An isoleucine stands out among the leucines and valines that line the strands of this site, with loops from both ends of the chain completing the surface. The target is a bacterial copper type II ascorbate-dependent monooxygenase C-terminal domain-containing protein, possibly just one domain of it, and the binder is a nanobody.

Target sequence: MYAASTVVFRIPPGKADYAVKAQHRFQRDGLLLSLQPHMHYRGKSFRYEAQYPDGRKELLLNVPDYDFNWQHKYVFAEPKWLPRGTTLRAIGVYDNSAANPYNPDPTKEVFFGLQSEEEMFIGYFGVIWNAPKSAAKD

Starting nanobody: QVQLQESGGGLVQAGGSLRLSCVASGRTISGDYNVWFRQAPGKERKFVAAIVDEYTLYAESVKGRFTISRDNAKNTVHLQMNSLKPEDTAVYYCHSEDQPSQREYWGKGTQVTVSS

Predicted structure:
Amino acid sequence: MYAASTVVFRIPPGKADYAVKAQHRFQRDGLLLSLQPHMHYRGKSFRYEAQYPDGRKELLLNVPDYDFNWQHKYVFAEPKWLPRGTTLRAIGVYDNSAANPYNPDPTKEVFFGLQSEEEMFIGYFGVIWNAPKSAAKD
Amino acid sequence: QVQLQESGGGLVQAGGSLRLSCVASGRTISGDYNVWFRQAPGKERKFVAAIVDEYTLYAESVKGRFTISRDNAKNTVHLQMNSLKPEDTAVYYCHSEDQPSQREYWGKGTQVTVSS
């Protein structure tokens, strides 16, 4: 799947608001159809932003209360056209504190891992490459 | 081995119709991003139409004249082309992308020639 993702992060023990960022630069024009955030139990919030080639920024999706047990795929009602050179950014926040009731172990430093007791940072997206802006109208 | 085979191209007079088919073998393409592109001589390959989940999408130049559809039982994507114009003359390529693996599959293309 296409994604703005990283495996390079270290979430300190007890840290309530640890931010992770990743990006995907569009090498082609893309017609964005869907977004699907993915983190594990420490995931607190997730958002997607587009930074256009002219430097303009646009919020595409904000998930202020991320829930690993309720992972949504967010489908645009109208596809979003992004030109070549756009940077799609994923910005997430983890809560590795004891105050997080879903936290498997707040005493651990947490890295990338496939198990739900570890973490992932993946901003999945669905895209049609090389579609014109006009294909998004209607 | 995955293969996409286009058919249905040919020579047609302006105002006429053609129906392109793209038959896939080696994998089921109904879950893929299915797209038609076309390339006129000396020009870049251009998007024509796509069918993805609940979306059907068209280039502005073909809206109202072309219809993309999929026959899942036959593992086939179609492009119905009506009210053809000389400007539609191109090689038409079937494209299928498996988003999970990012693998892209292309047919060899079928020529459409529209005479005035």

Numbering runs sequentially along each chain, without an antibody scheme, which makes that isoleucine target Ile128. All structures and shifts in binding here are computed, and none has been checked by measurement. Each round changes the best nanobody so far, the incumbent, and is judged against it.

Round one puts tyrosine in place of Val52, leucine in place of Pro100 and tyrosine in place of Ser101, and predicted affinity falls sharply. Val52, in CDR2, normally rests against target Leu33 and Ile128. In CDR3, Pro100 shares a backbone hydrogen bond with target Met1, which Ser101 only grazes. The variant cannot be placed reliably on the target, and no single change can be blamed.

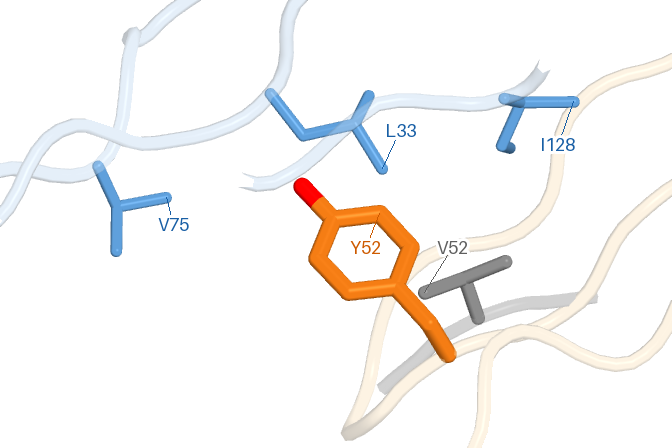
Tyrosine in place of Val52 is shown near target Leu33, Val75 and Ile128, with the old side chain gray, the new one orange and the target's residues blue. Throughout, dashed lines are the polar contacts of just the one model drawn; the text goes by what most predictions agree on, which may be fewer bonds.

Round two, isoleucine in place of Glu97, brings a large predicted loss. This CDR3 glutamate lies against target Tyr2 and hydrogen-bonds to it. An isoleucine side chain cannot make that bond, a plausible cause, although the variant yields no trustworthy model to inspect.

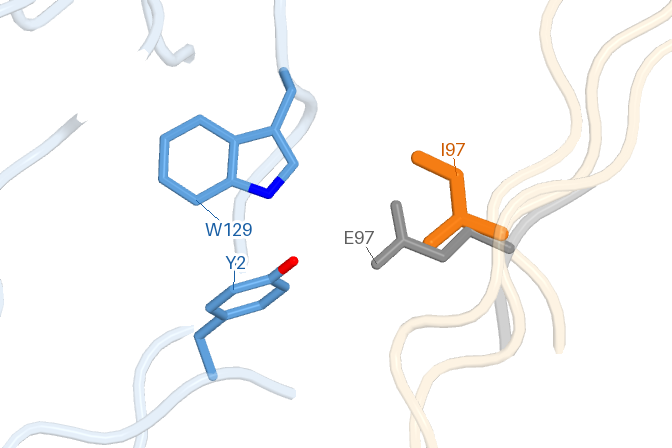
Isoleucine in place of Glu97 appears with target Tyr2 and Trp129.

With aspartate in place of Glu97, round three far outperforms the incumbent in silico. Asp97 keeps both the hydrogen bond and the packing with target Tyr2, while binder Tyr58 gains contact with target Asp138. The shorter acid may offer the same chemistry at a more comfortable distance. Asp97 is carried forward.

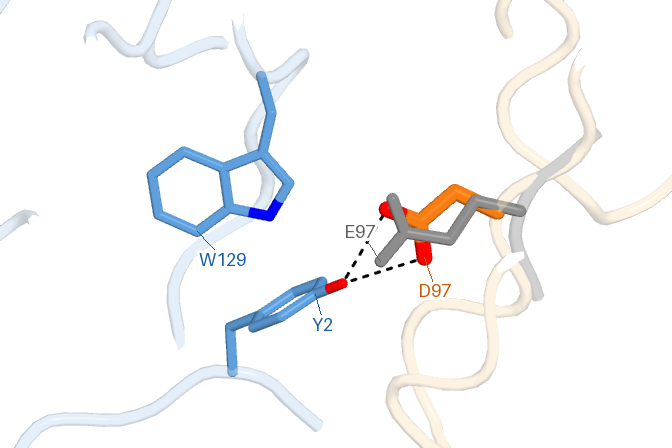
Aspartate in place of Glu97 is drawn beside target Tyr2 and Trp129.

Round four combines valine in place of Tyr33, arginine in place of Ser101 and histidine in place of Glu104. Predicted affinity decreases steeply. In the incumbent, Tyr33 of CDR1 covers the target strand from Gly126 to Ile128, and Glu104 of CDR3 forms a salt bridge with target Arg28. Losing either could matter, but the variant has no dependable binding geometry to tell them apart.

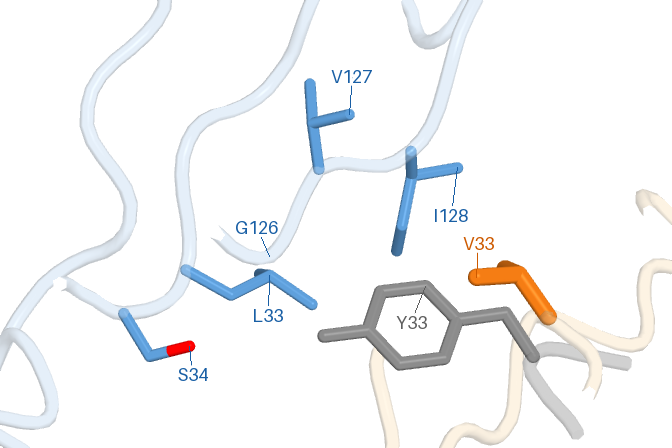
Valine in place of Tyr33 is shown with target Leu33, Ser34 and Gly126 through Ile128.

Proline in place of Leu57 gives round five a predicted gain. The CDR2 leucine only skims the target in the incumbent, whereas proline settles against target Leu31, Ile128 and Ala135. Binder Ala50 and Tyr55 also gain nonpolar contacts, suggesting that the loop seats more snugly, although Tyr55 loses a hydrogen bond to the backbone of target Phe76 and binder Tyr58 leaves target Asp138. This design becomes the incumbent.

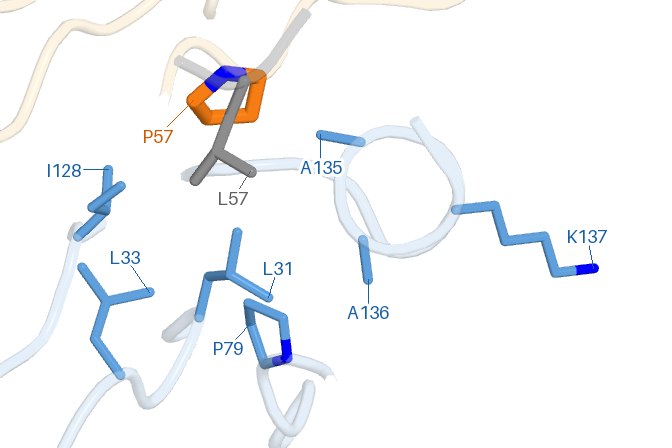
Proline in place of Leu57 appears among target residues including Leu31, Ile128 and Ala135.

In round six, leucine in place of Tyr55 is predicted to destabilize the complex. The tyrosine spans target Leu31, Leu33, Pro79 and Ile128, while leucine reaches only Leu33 and Pro79. In this arrangement, the broad ring seems to cover the hydrophobic patch better.

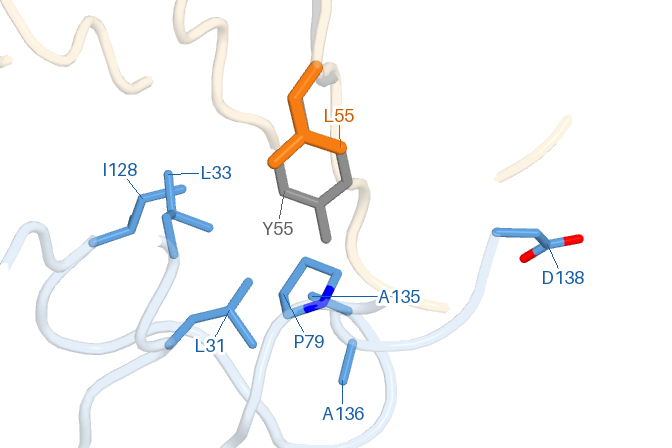
Leucine in place of Tyr55 is drawn with target residues including Leu31, Leu33, Pro79 and Ile128.

Round seven tries isoleucine in place of Tyr55 and underperforms in silico. Of the tyrosine's packing partners, only target Leu33 remains, which again suggests that a smaller side chain leaves the patch poorly covered. Tyr55 stays.

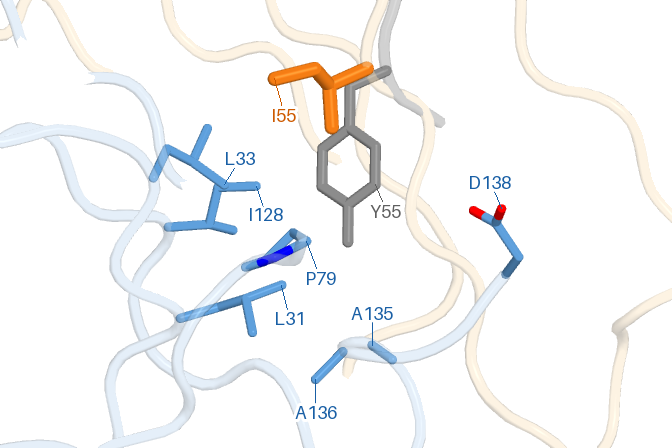
Isoleucine in place of Tyr55 is shown near target residues including Leu31, Leu33, Pro79 and Ile128.

Round eight brings together isoleucine in place of Tyr55, isoleucine in place of Pro57 and glutamate in place of Gln102, and predicted affinity rises. Ile57 contacts target Leu31 and Leu33 as well as Ala135 through Lys137 of the target's tail. Ile55 moves onto target Lys137, binder Thr56 gains a backbone hydrogen bond with target Asp138, and framework Phe47 meets target Ile128 and Ala135. Glu102 stays against target Met1 and Tyr2 but loses glutamine's hydrogen bond.

Ile57 may be taking over part of the patch that Tyr55 vacates, which would explain why Ile55 is tolerated here, but no change earns the credit alone. All three are carried forward.

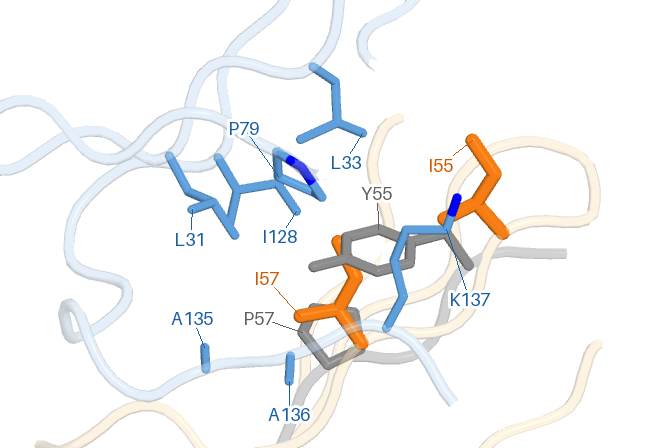
Isoleucines in place of Tyr55 and Pro57 appear with target residues including Leu31, Leu33 and Ala135 through Lys137.

Serine in place of Asp97, arginine in place of Ser101 and aspartate in place of Glu104 make round nine a large predicted loss. Ser97 gives up the bond to target Tyr2, Asp104 loses the bridge to target Arg28, and Arg101 finds no lasting partner. The nanobody shifts, pulling its Tyr33 off target Val127 and Ile128, and new contacts elsewhere apparently fail to compensate.

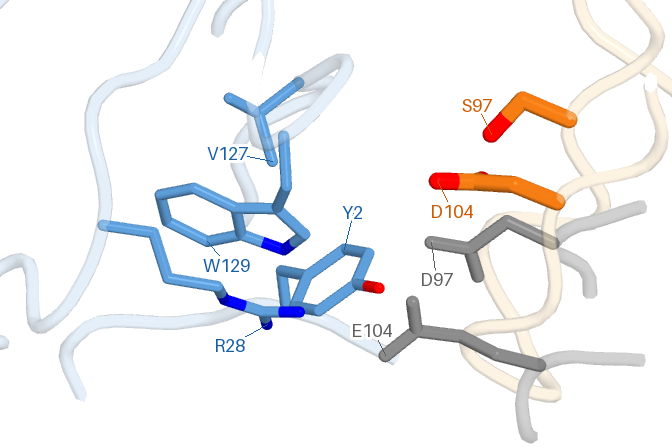
Serine in place of Asp97 and aspartate in place of Glu104 are drawn with target Tyr2, Arg28, Val127 and Trp129.

Round ten puts tryptophan in place of Val52, and predicted affinity falls a long way. Valine touches both target Leu33 and Ile128, but tryptophan keeps only Leu33. Binder Phe47, Ile55 and Thr56 also lose contacts with the target's tail, as though the bulky ring props the surfaces apart.

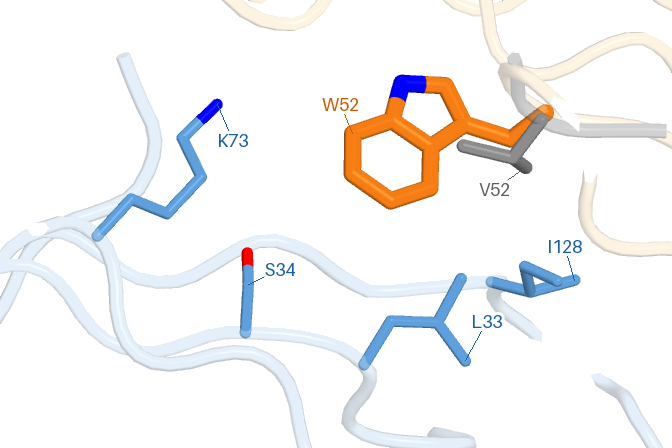
Tryptophan in place of Val52 is shown with target Leu33, Ser34, Lys73 and Ile128.

In round eleven, glutamine in place of Tyr33 is predicted to destabilize the complex severely. No reliable arrangement emerges, but a flexible, polar amide is probably a poor substitute for a ring lying across target Gly126, Val127 and Ile128.

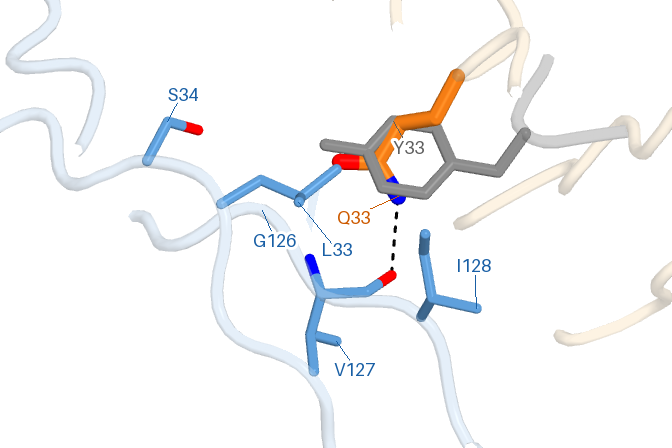
Glutamine in place of Tyr33 appears beside target Leu33, Ser34 and Gly126 through Ile128.

Round twelve has arginine in place of Pro100, leucine in place of Ser101 and glutamine in place of Glu102. Predicted affinity is essentially unchanged, and the incumbent stays. Arg100 loses proline's packing against target Met1 but keeps the backbone hydrogen bond, which needs no particular side chain. Leu101 hardly meets the target, and Gln102 restores a bond to the Met1 backbone. These effects may be small or may cancel.

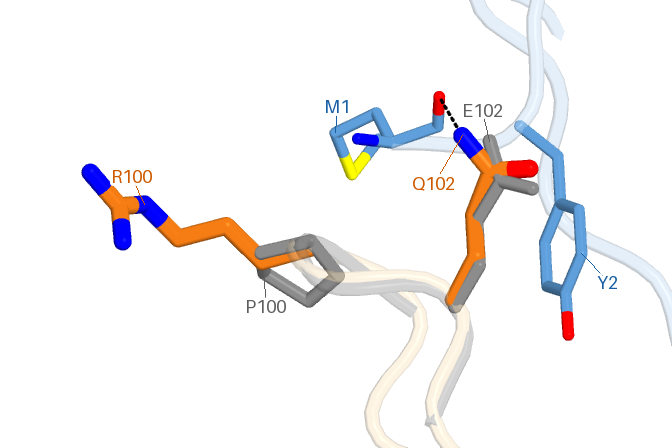
Arginine in place of Pro100 and glutamine in place of Glu102 are shown with target Met1 and Tyr2.

With aspartate in place of Glu104, round thirteen underperforms in silico by a wide margin. The salt bridge to target Arg28 disappears, and binder Phe47 loses contact with target Ala135. The charge is the same, so reach is the likely problem: the shortening that suits position 97 leaves this acid without a steady partner.

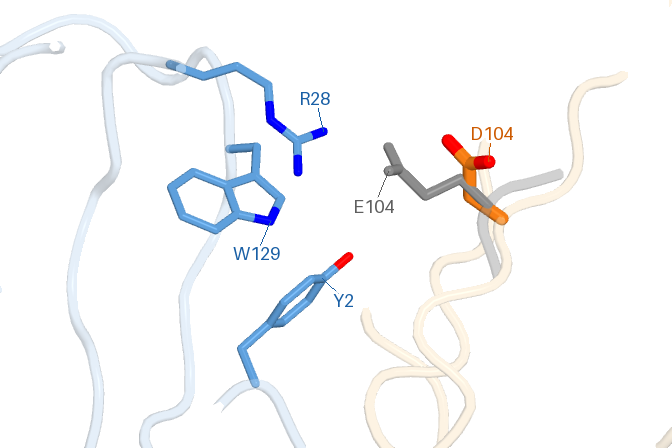
Aspartate in place of Glu104 is drawn near target Tyr2, Arg28 and Trp129.

Arginine in place of Tyr58, in round fourteen, leaves predicted affinity about level. Arg58 keeps the backbone bond to target Ala136 and adds a salt bridge to target Asp138, which also gains a hydrogen bond from binder Thr56. Binder Ile57 and Lys63, however, lose their hold on target Lys137, perhaps offsetting the additions. The change is not kept.

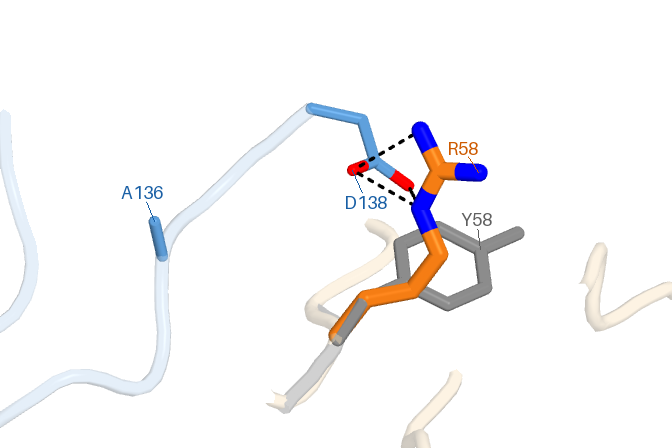
Arginine in place of Tyr58 appears with target Ala136 and Asp138.

Round fifteen combines phenylalanine in place of Tyr33, isoleucine in place of Val35 and histidine in place of Ile57, and predicted affinity decreases greatly. Phe33 retains the strand contacts and adds target Leu33, while Ile35 presses on target Ile128, which valine only brushes. His57 also meets Ile128 but abandons target Leu31, Leu33 and the tail. That makes histidine the likeliest cause, though it is not tested alone.

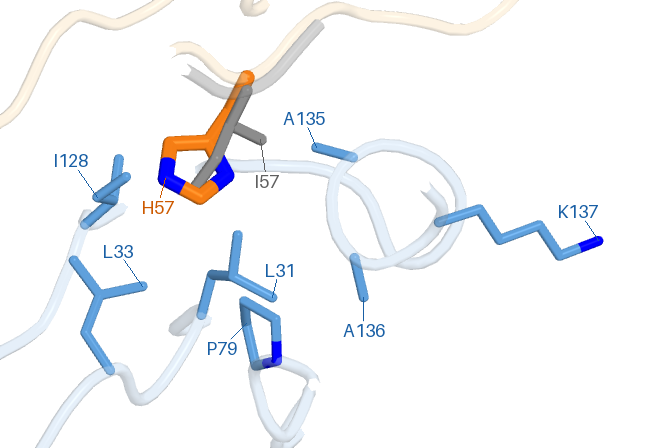
Histidine in place of Ile57 is shown among target residues including Leu31, Leu33, Ile128 and Ala135 through Lys137.

The best design overall comes from round eight and far outperforms the start in silico, with a confidently modelled interface. It carries isoleucine in place of both Tyr55 and Leu57, aspartate in place of Glu97 and glutamate in place of Gln102.

Final nanobody: QVQLQESGGGLVQAGGSLRLSCVASGRTISGDYNVWFRQAPGKERKFVAAIVDEITIYAESVKGRFTISRDNAKNTVHLQMNSLKPEDTAVYYCHSDDQPSEREYWGKGTQVTVSS

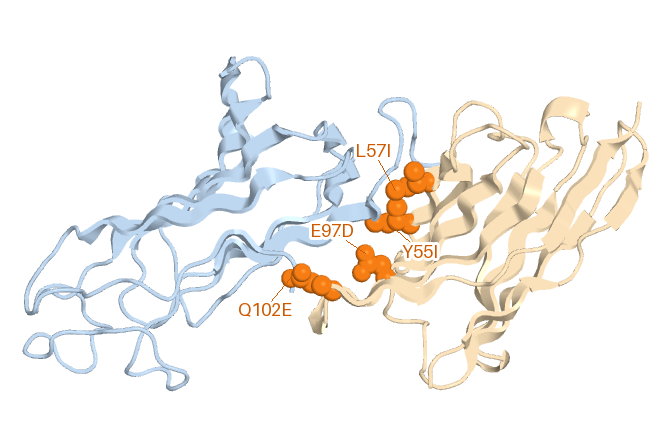
The whole final complex shows the target in pale blue and the binder in pale orange, with side chains that differ from the start as orange spheres.

The predictions favor a binder that covers target Leu31, Leu33 and Gly126 through Ile128 with well-fitted hydrophobic groups: an aromatic ring at binder position 33, a compact valine at 52, the framework phenylalanine at 47 and isoleucine at 57. Position 55 depends on its surroundings, preferring tyrosine alongside Pro57 but accepting isoleucine alongside Ile57 and Glu102. Backbone hydrogen bonds from binder positions 56, 58 and 100 hold the two ends of the target chain, and the side chains at 58 and 100 through 102 appear to allow some variety.

The predictions also favor two acids of particular lengths, aspartate at binder position 97 for target Tyr2 and glutamate at 104 for target Arg28. They argue against bulky rings at 52, losing the ring at 33, removing the acid at 97, shortening the acid at 104 and, less certainly, histidine at 57.